# Nanobody substitutions at an arginine-rich site on a SufE family protein

The site on this SufE family protein from Proteiniphilum sp. posed a mixed chemical problem: charged arginines lay among leucines, aromatic rings and polar groups, many of them on loops. A nanobody had to accommodate both side chains that favor water and side chains that favor burial.

Target sequence: MTLKDYQDLFVDEFALFDQWSDKYNLLIEYADSSPRRLTQDLLRHRISNCLSRTYFRAENIDGMISIEGWSNSSIMHGLIVYIKKMFHNIPVQDLREVPIDFHVRSGLVDHVTPFRKAAILEIIERINVLLENKT

Starting nanobody: EVQLLESGGGLVQPGGSLRLSCAASGRTSGIVNSAWFRQAPGKERELVSEINYRGSTLYADSVKGRFTISRDNSKNTLYLQMNSLKPEDTAVYYCNALVLFGLFIYEYWGQGTLVTVSS

Structure prediction before any mutation:
Amino acid sequence: MTLKDYQDLFVDEFALFDQWSDKYNLLIEYADSSPRRLTQDLLRHRISNCLSRTYFRAENIDGMISIEGWSNSSIMHGLIVYIKKMFHNIPVQDLREVPIDFHVRSGLVDHVTPFRKAAILEIIERINVLLENKT
Amino acid sequence: EVQLLESGGGLVQPGGSLRLSCAASGRTSGIVNSAWFRQAPGKERELVSEINYRGSTLYADSVKGRFTISRDNSKNTLYLQMNSLKPEDTAVYYCNALVLFGLFIYEYWGQGTLVTVSS
Repeated sequence: MTLKDYQDLFVDEFALFDQWSDKYNLLIEYADSSPRRLTQDLLRHRISNCLSRTYFRAENIDGMISIEGWSNSSIMHGLIVYIKKMFHNIPVQDLREVPIDFHVRSGLVDHVTPFRKAAILEIIERINVLLENKT
Repeated sequence: EVQLLESGGGLVQPGGSLRLSCAASGRTSGIVNSAWFRQAPGKERELVSEINYRGSTLYADSVKGRFTISRDNSKNTLYLQMNSLKPEDTAVYYCNALVLFGLFIYEYWGQGTLVTVSS
């Protein structure tokens, strides 16, 4: 599964539902799909927006994208779980050829509150800056 | 296990002040982050303020300059000083703590205290 395939899958899964409440339930199901683990080292990686308590870290480890994150919002945590799966074992170089756009193509960032939109965009930016060799 | 008990909520007029308290009991030595959240009728629960184990604080934009979070570690008590209160601050206020136990951090919530700002 490629980065493009995972983004297309997210968009397609969101499109299966007409109601935004059902789309949010999909994200909540992702949040519930695994234990919601928070470790001490993640605490220094807070997303700066204040609607929820959210931590997110993206790193380049040996040329591969490594993602950890946690939120006390089930919607935000579900999104983080999907992002972690989407980028699992993806080379940083793939970001040059495949832009991250699932959050726009799905309509998610146009529907959520301004604070949640800002948090999502901050998460995406932390991934995108890996191409610039910045952490 | 950590138990959190809020107090200090009530009815206050616009422009007034309240001080909320949250007493922590149980295994409190592992608390690494403490926070206040609030939930107004029909809205999502939102972060108001937090303080980490190093004393660094964060405030929601809507409360900056009016609210002050503080902690008394000798009493295991978290405070929220709320000044210049507005009707928009009306909500149930919840105490929240992150507690390190072994390798993992666990989140605990209080039952909440109601703050009503109205004339």

All structures and effects on binding were computed, not measured. Residues were numbered sequentially along each chain, without an antibody numbering scheme.

## 1. N33I and I105F

In the starting binder, Asn33 of CDR1 hydrogen-bonded to target Arg53, and Ile105 of CDR3 lay against target Leu38, Gln40 and Leu43. Predicted affinity was essentially unchanged, and the start remained the running best. Ile33 lost the hydrogen bond, while Phe105 gained a contact with target Thr39 that binder Phe104 gave up. These effects may have been small or offsetting.

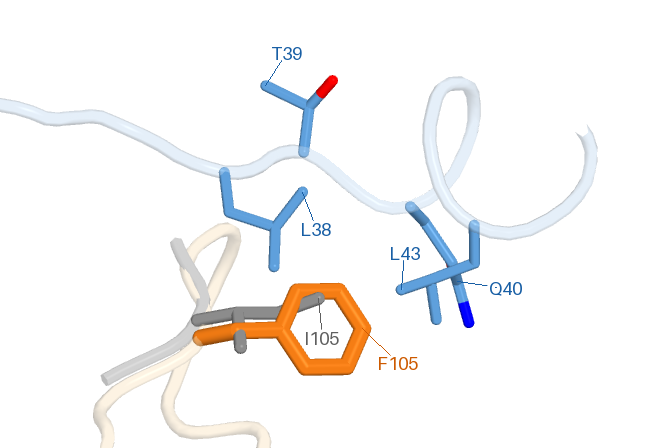
I105F, with the old side chain in gray, the new one in orange, and target Leu38, Thr39, Gln40 and Leu43 in blue. Here and below, any dashes link polar atoms that lie close in one sampled model; the text follows the consensus of the predictions, so the two can differ.

## 2. N33D and F104K

This variant replaced Asn33, a partner of target Arg53, and CDR3 Phe104, which rested on target Arg37 and Thr39. Predicted affinity fell sharply, and no reliable pose emerged. Repulsion between Lys104 and target Arg37 was a plausible cause, though it was not isolated.

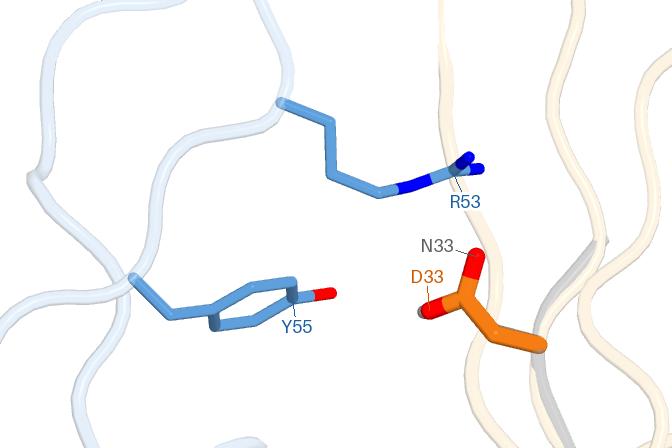
N33D near target Arg53 and Tyr55, overlaid on the earlier pose.

## 3. F104L and E107D

Phe104 was substituted together with CDR3 Glu107, which formed a salt bridge with target Arg53, touched Trp70 and hydrogen-bonded to Asn72. The variant ranked far worse and could not be placed with confidence. Aspartate keeps the charge but is one methylene shorter, so it may have failed to reach those partners.

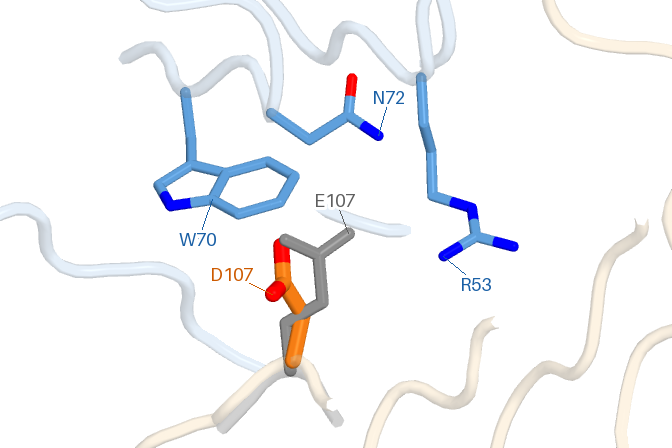
E107D beside target Arg53, Trp70 and Asn72.

## 4. N96D and F104V

Binder Asn96 in CDR3 hydrogen-bonded to target Arg53, while Phe104 covered target Arg37 and Thr39. Predicted affinity rose, making this the running best. Asp96 formed a salt bridge with Arg53, against which binder Asn33 now packed, whereas Val104 only grazed target Arg37 and Leu38. The new charge pair probably helped, although the valine could also have contributed.

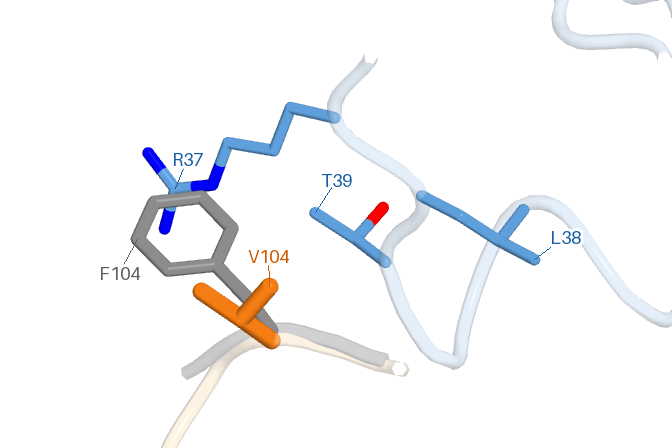
F104V beside target Arg37, Leu38 and Thr39.

## 5. L58E and L100F

In the running best, Leu58 of CDR2 and Leu100 of CDR3 made only glancing contact with target Arg46 and Gln40, respectively. A large predicted loss followed. Glu58 found no stable partner, and Phe100 stayed marginal. Packing was lost between binder Asn33 and target Arg53 and between binder Leu47 and target Leu51, suggesting a wider disturbance.

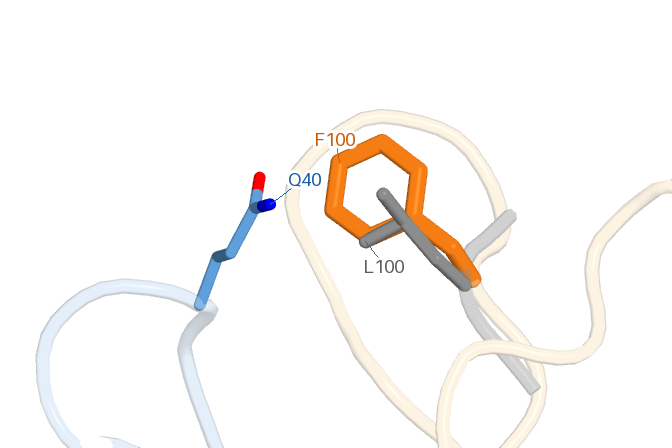
L100F near target Gln40.

## 6. L58R and I105V

Binder Leu58 brushed target Arg46; Ile105 shared a backbone hydrogen bond with target Leu38 and packed against it, Thr39, Gln40 and Leu43. Predicted affinity increased, and both substitutions were kept. Val105 retained the backbone bond and the Leu38 and Leu43 packing, while binder Leu103 gained a backbone bond to Gln40. Arg58 lay against Arg46 despite their like charges. That packing, or a better-seated CDR3, may have outweighed the repulsion.

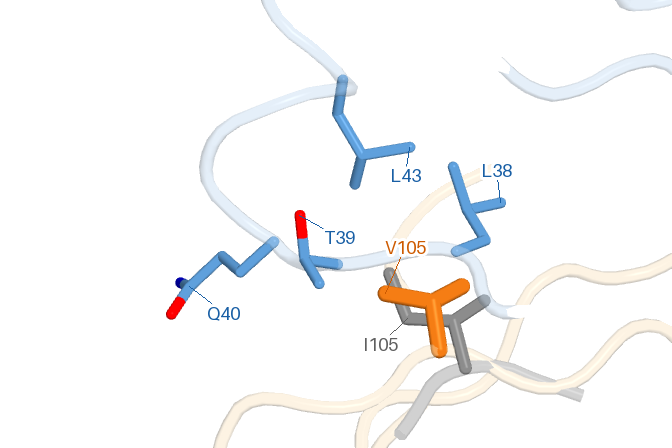
I105V among target Leu38, Thr39, Gln40 and Leu43.

## 7. E50W and R58Y

Aromatic residues replaced CDR2 Glu50, which formed salt bridges with target Arg46 and Arg53, and Arg58, which leaned on Arg46. Predicted affinity decreased steeply. Trp50 scarcely reached Arg46, Tyr58 held no lasting contact, and binder Leu98 lost target Tyr55. Removing the carboxylate that bridged the arginines probably explained much of the loss.

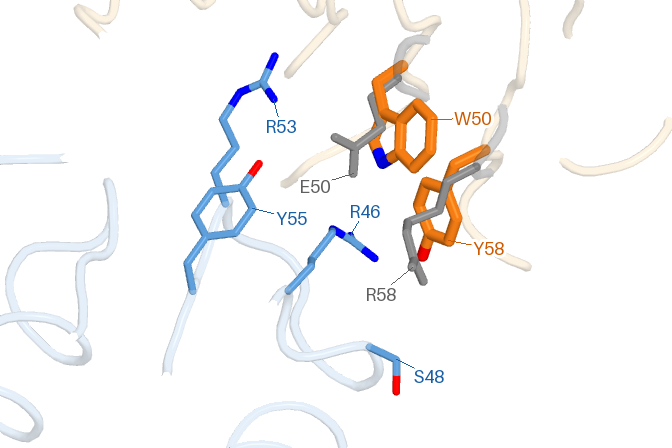
E50W and R58Y with target Arg46, Ser48, Arg53 and Tyr55.

## 8. L98W and V105D

In CDR3, Leu98 nestled against target Leu38, Arg53 and Tyr55, and Val105 against target Leu38 and Leu43. This pair ranked far worse, with no dependable pose. Tryptophan may have been too bulky, and aspartate would have been costly to strip of water beside leucines.

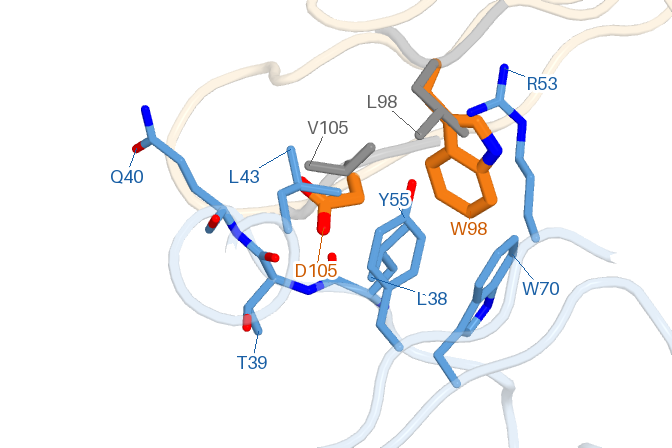
L98W and V105D overlaid on the earlier pose, near target Leu38, Leu43, Arg53 and Tyr55.

## 9. R58D and D96W

Binder Arg58 contacted target Arg46, and Asp96 paired with target Arg53. Substituting both brought a large predicted loss and left the binding mode uncertain. Trp96 exchanged a compact charge partner for a large ring, a likely penalty, though Asp58 may have added to it.

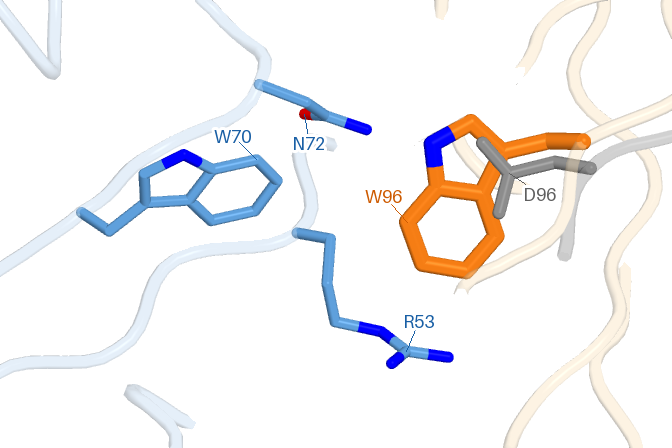
D96W beside target Arg53, Trp70 and Asn72.

## 10. R58E, L100H and V105T

Binder Arg58 lay against target Arg46, Leu100 against target Gln40, and Val105 against target Leu38 and Leu43. Predicted affinity fell far below that of the running best, and no trustworthy pose was found. Threonine resembles valine in shape, but its hydroxyl may have suited the leucines poorly. Every variant with an acid at position 58 had also fared badly, always alongside other substitutions.

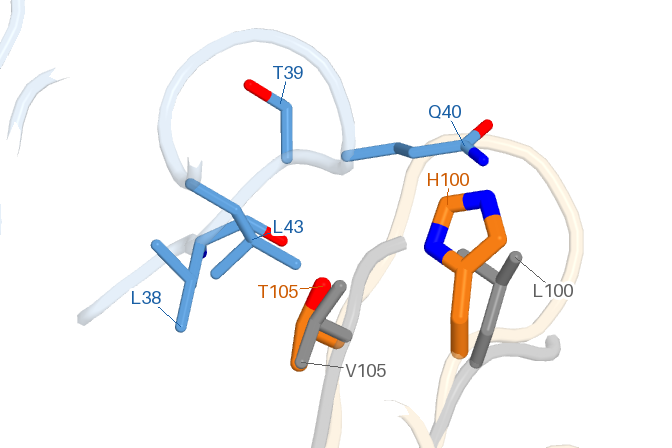
V105T and L100H overlaid on the earlier pose, with target Leu38, Thr39, Gln40 and Leu43.

## 11. L103I and V104D

The backbone of binder Leu103 bonded to that of target Gln40, while Val104 merely skimmed target Leu38. The result was a predicted gain and a new running best. Ile103 preserved the backbone bond, Asp104 formed a salt bridge with target Arg37, and binder Val105 gained target Thr39. Pairing with Arg37 was the most evident explanation, though it was not tested alone.

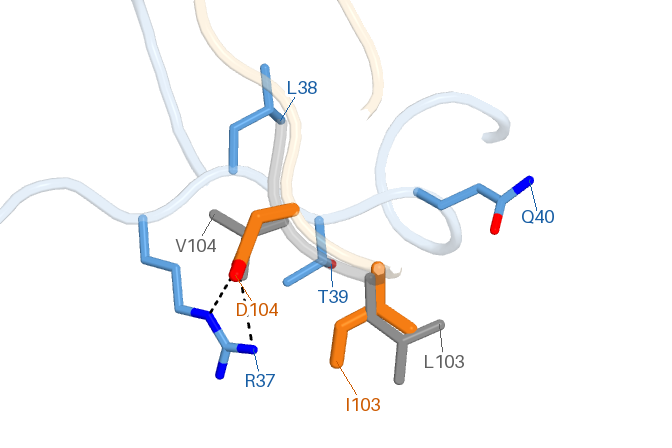
L103I and V104D along target Arg37, Leu38, Thr39 and Gln40.

## 12. D96N and D104F

Binder Asp96 and Asp104, paired with target Arg53 and Arg37 respectively, reverted to their starting residues. Predicted affinity decreased greatly. Asn96 offered Arg53 a neutral hydrogen bond, and Phe104 rested on target Arg37 and Thr39. Binder Leu47 and Val105 also lost packing with target Leu51 and Thr39. Neutral contacts apparently could not replace both salt bridges.

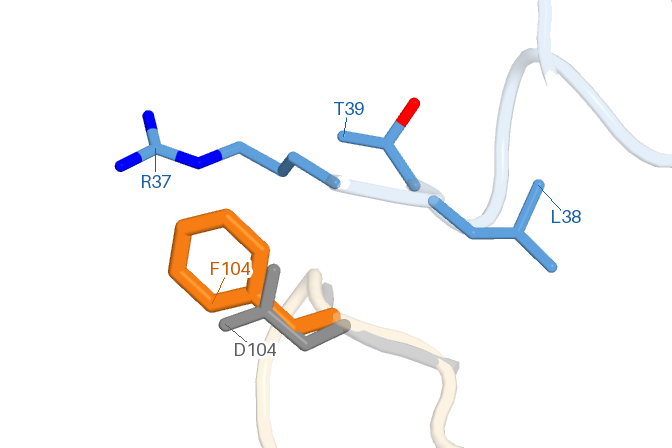
D104F beside target Arg37, Leu38 and Thr39.

## 13. N33D and D96N

Binder Asn33 hydrogen-bonded to target Arg53 and Asp96 formed a salt bridge with it; this variant swapped amide and acid. It ranked about level with the running best and was not adopted. Asp33 now supplied the salt bridge and Asn96 the hydrogen bond, suggesting that Arg53 could accept the charge from either position.

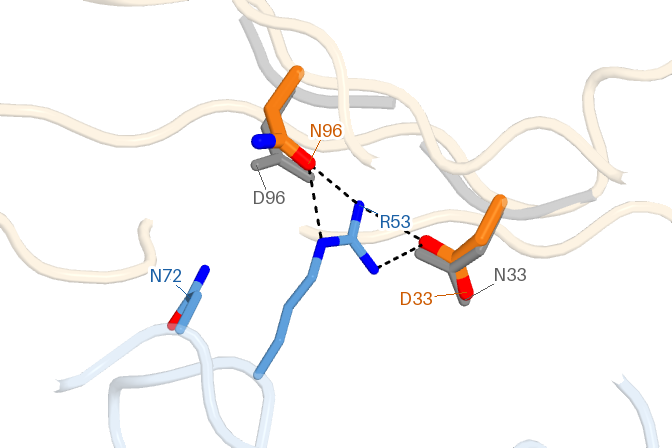
D96N and N33D around target Arg53 and Asn72.

## 14. L98W and D104F

Binder Leu98 sat against target Leu38, Arg53 and Tyr55, and Asp104 paired with target Arg37. The predicted loss was large, and the complex could not be modelled reliably. Crowding at position 98, removal of the charge at 104, or both could have been responsible.

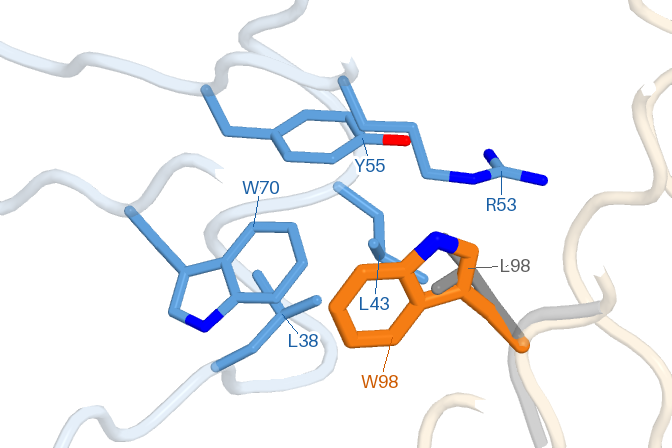
L98W overlaid on the earlier pose, among target Leu38, Leu43, Arg53, Tyr55 and Trp70.

## 15. N33D and S34A

In CDR1, Asn33 hydrogen-bonded to target Arg53, which Ser34 touched lightly. Predicted affinity held roughly steady, and the running best was retained. Asp33 formed a salt bridge, while Ala34 remained peripheral. With binder Glu50, Asp96 and Glu107 already around Arg53, another acid may have had little to add.

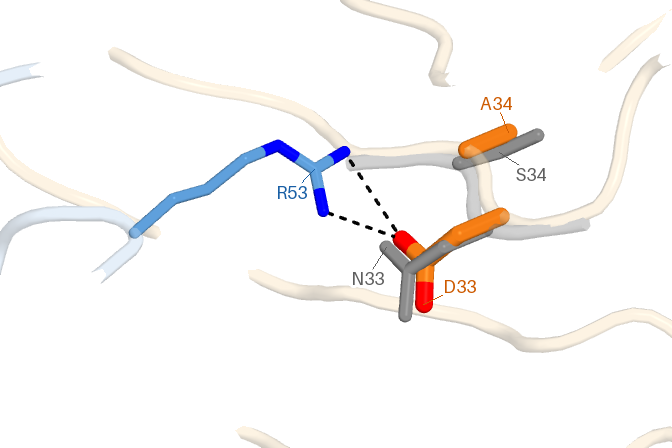
N33D and S34A near target Arg53.

## 16. S34I, Y53K and L100A

Binder Ser34 grazed target Arg53, binder Tyr53 in CDR2 had no consistent target contact, and Leu100 rested on target Gln40. Predicted affinity rose, and all three substitutions were kept. Ile34, Lys53 and Ala100 made much the same contacts as their predecessors. However, new backbone-mediated hydrogen bonds linked binder Asp96 to target Arg53 and binder Gly102 to target Gln40. CDR3 may have settled more favorably, but the contacts did not reveal which substitution was responsible.

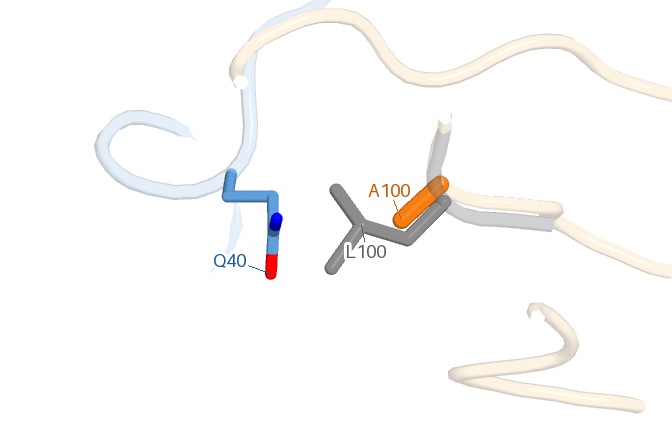
L100A beside target Gln40.

## The final design and what the target favored

Variant 16 was the overall best and ranked far better than the start. It carried S34I, Y53K, L58R, N96D, L100A, L103I, F104D and I105V.

Final sequence: EVQLLESGGGLVQPGGSLRLSCAASGRTSGIVNIAWFRQAPGKERELVSEINKRGSTRYADSVKGRFTISRDNSKNTLYLQMNSLKPEDTAVYYCDALVAFGIDVYEYWGQGTLVTVSS

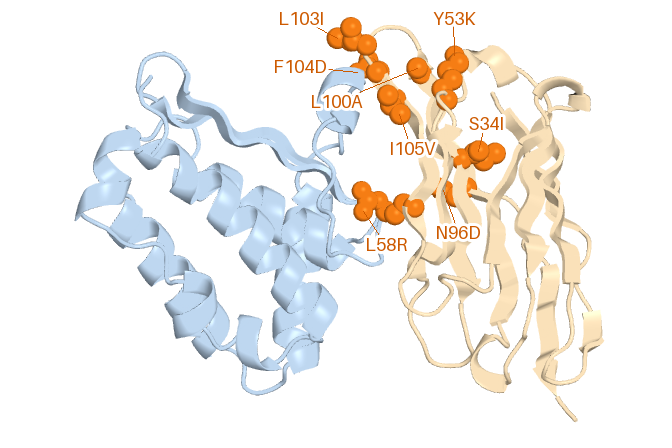
The final complex, with the target in pale blue, the binder in pale orange and side chains that differ from the start as orange spheres.

The predictions favored well-placed acids facing the target's arginines: binder Glu50 between Arg46 and Arg53, Asp96 and Glu107 at Arg53, and Asp104 at Arg37. They also favored moderately sized aliphatic residues, Leu98 and Val105, around target Leu38, and a CDR3 backbone bonded to target Leu38 and Gln40. In the framework, Glu44 paired with target Arg116 and Leu47 held target Leu51, though neither was varied.

The changes to avoid, each seen only in combination, were tryptophan at binder positions 50, 96 or 98, polar residues at 105, lysine at 104 and a shortened acid at 107. Charge alone was an incomplete guide: an extra acid at 33 brought no predicted gain, and variants with an acid at 58 ranked far worse despite the nearby target Arg46.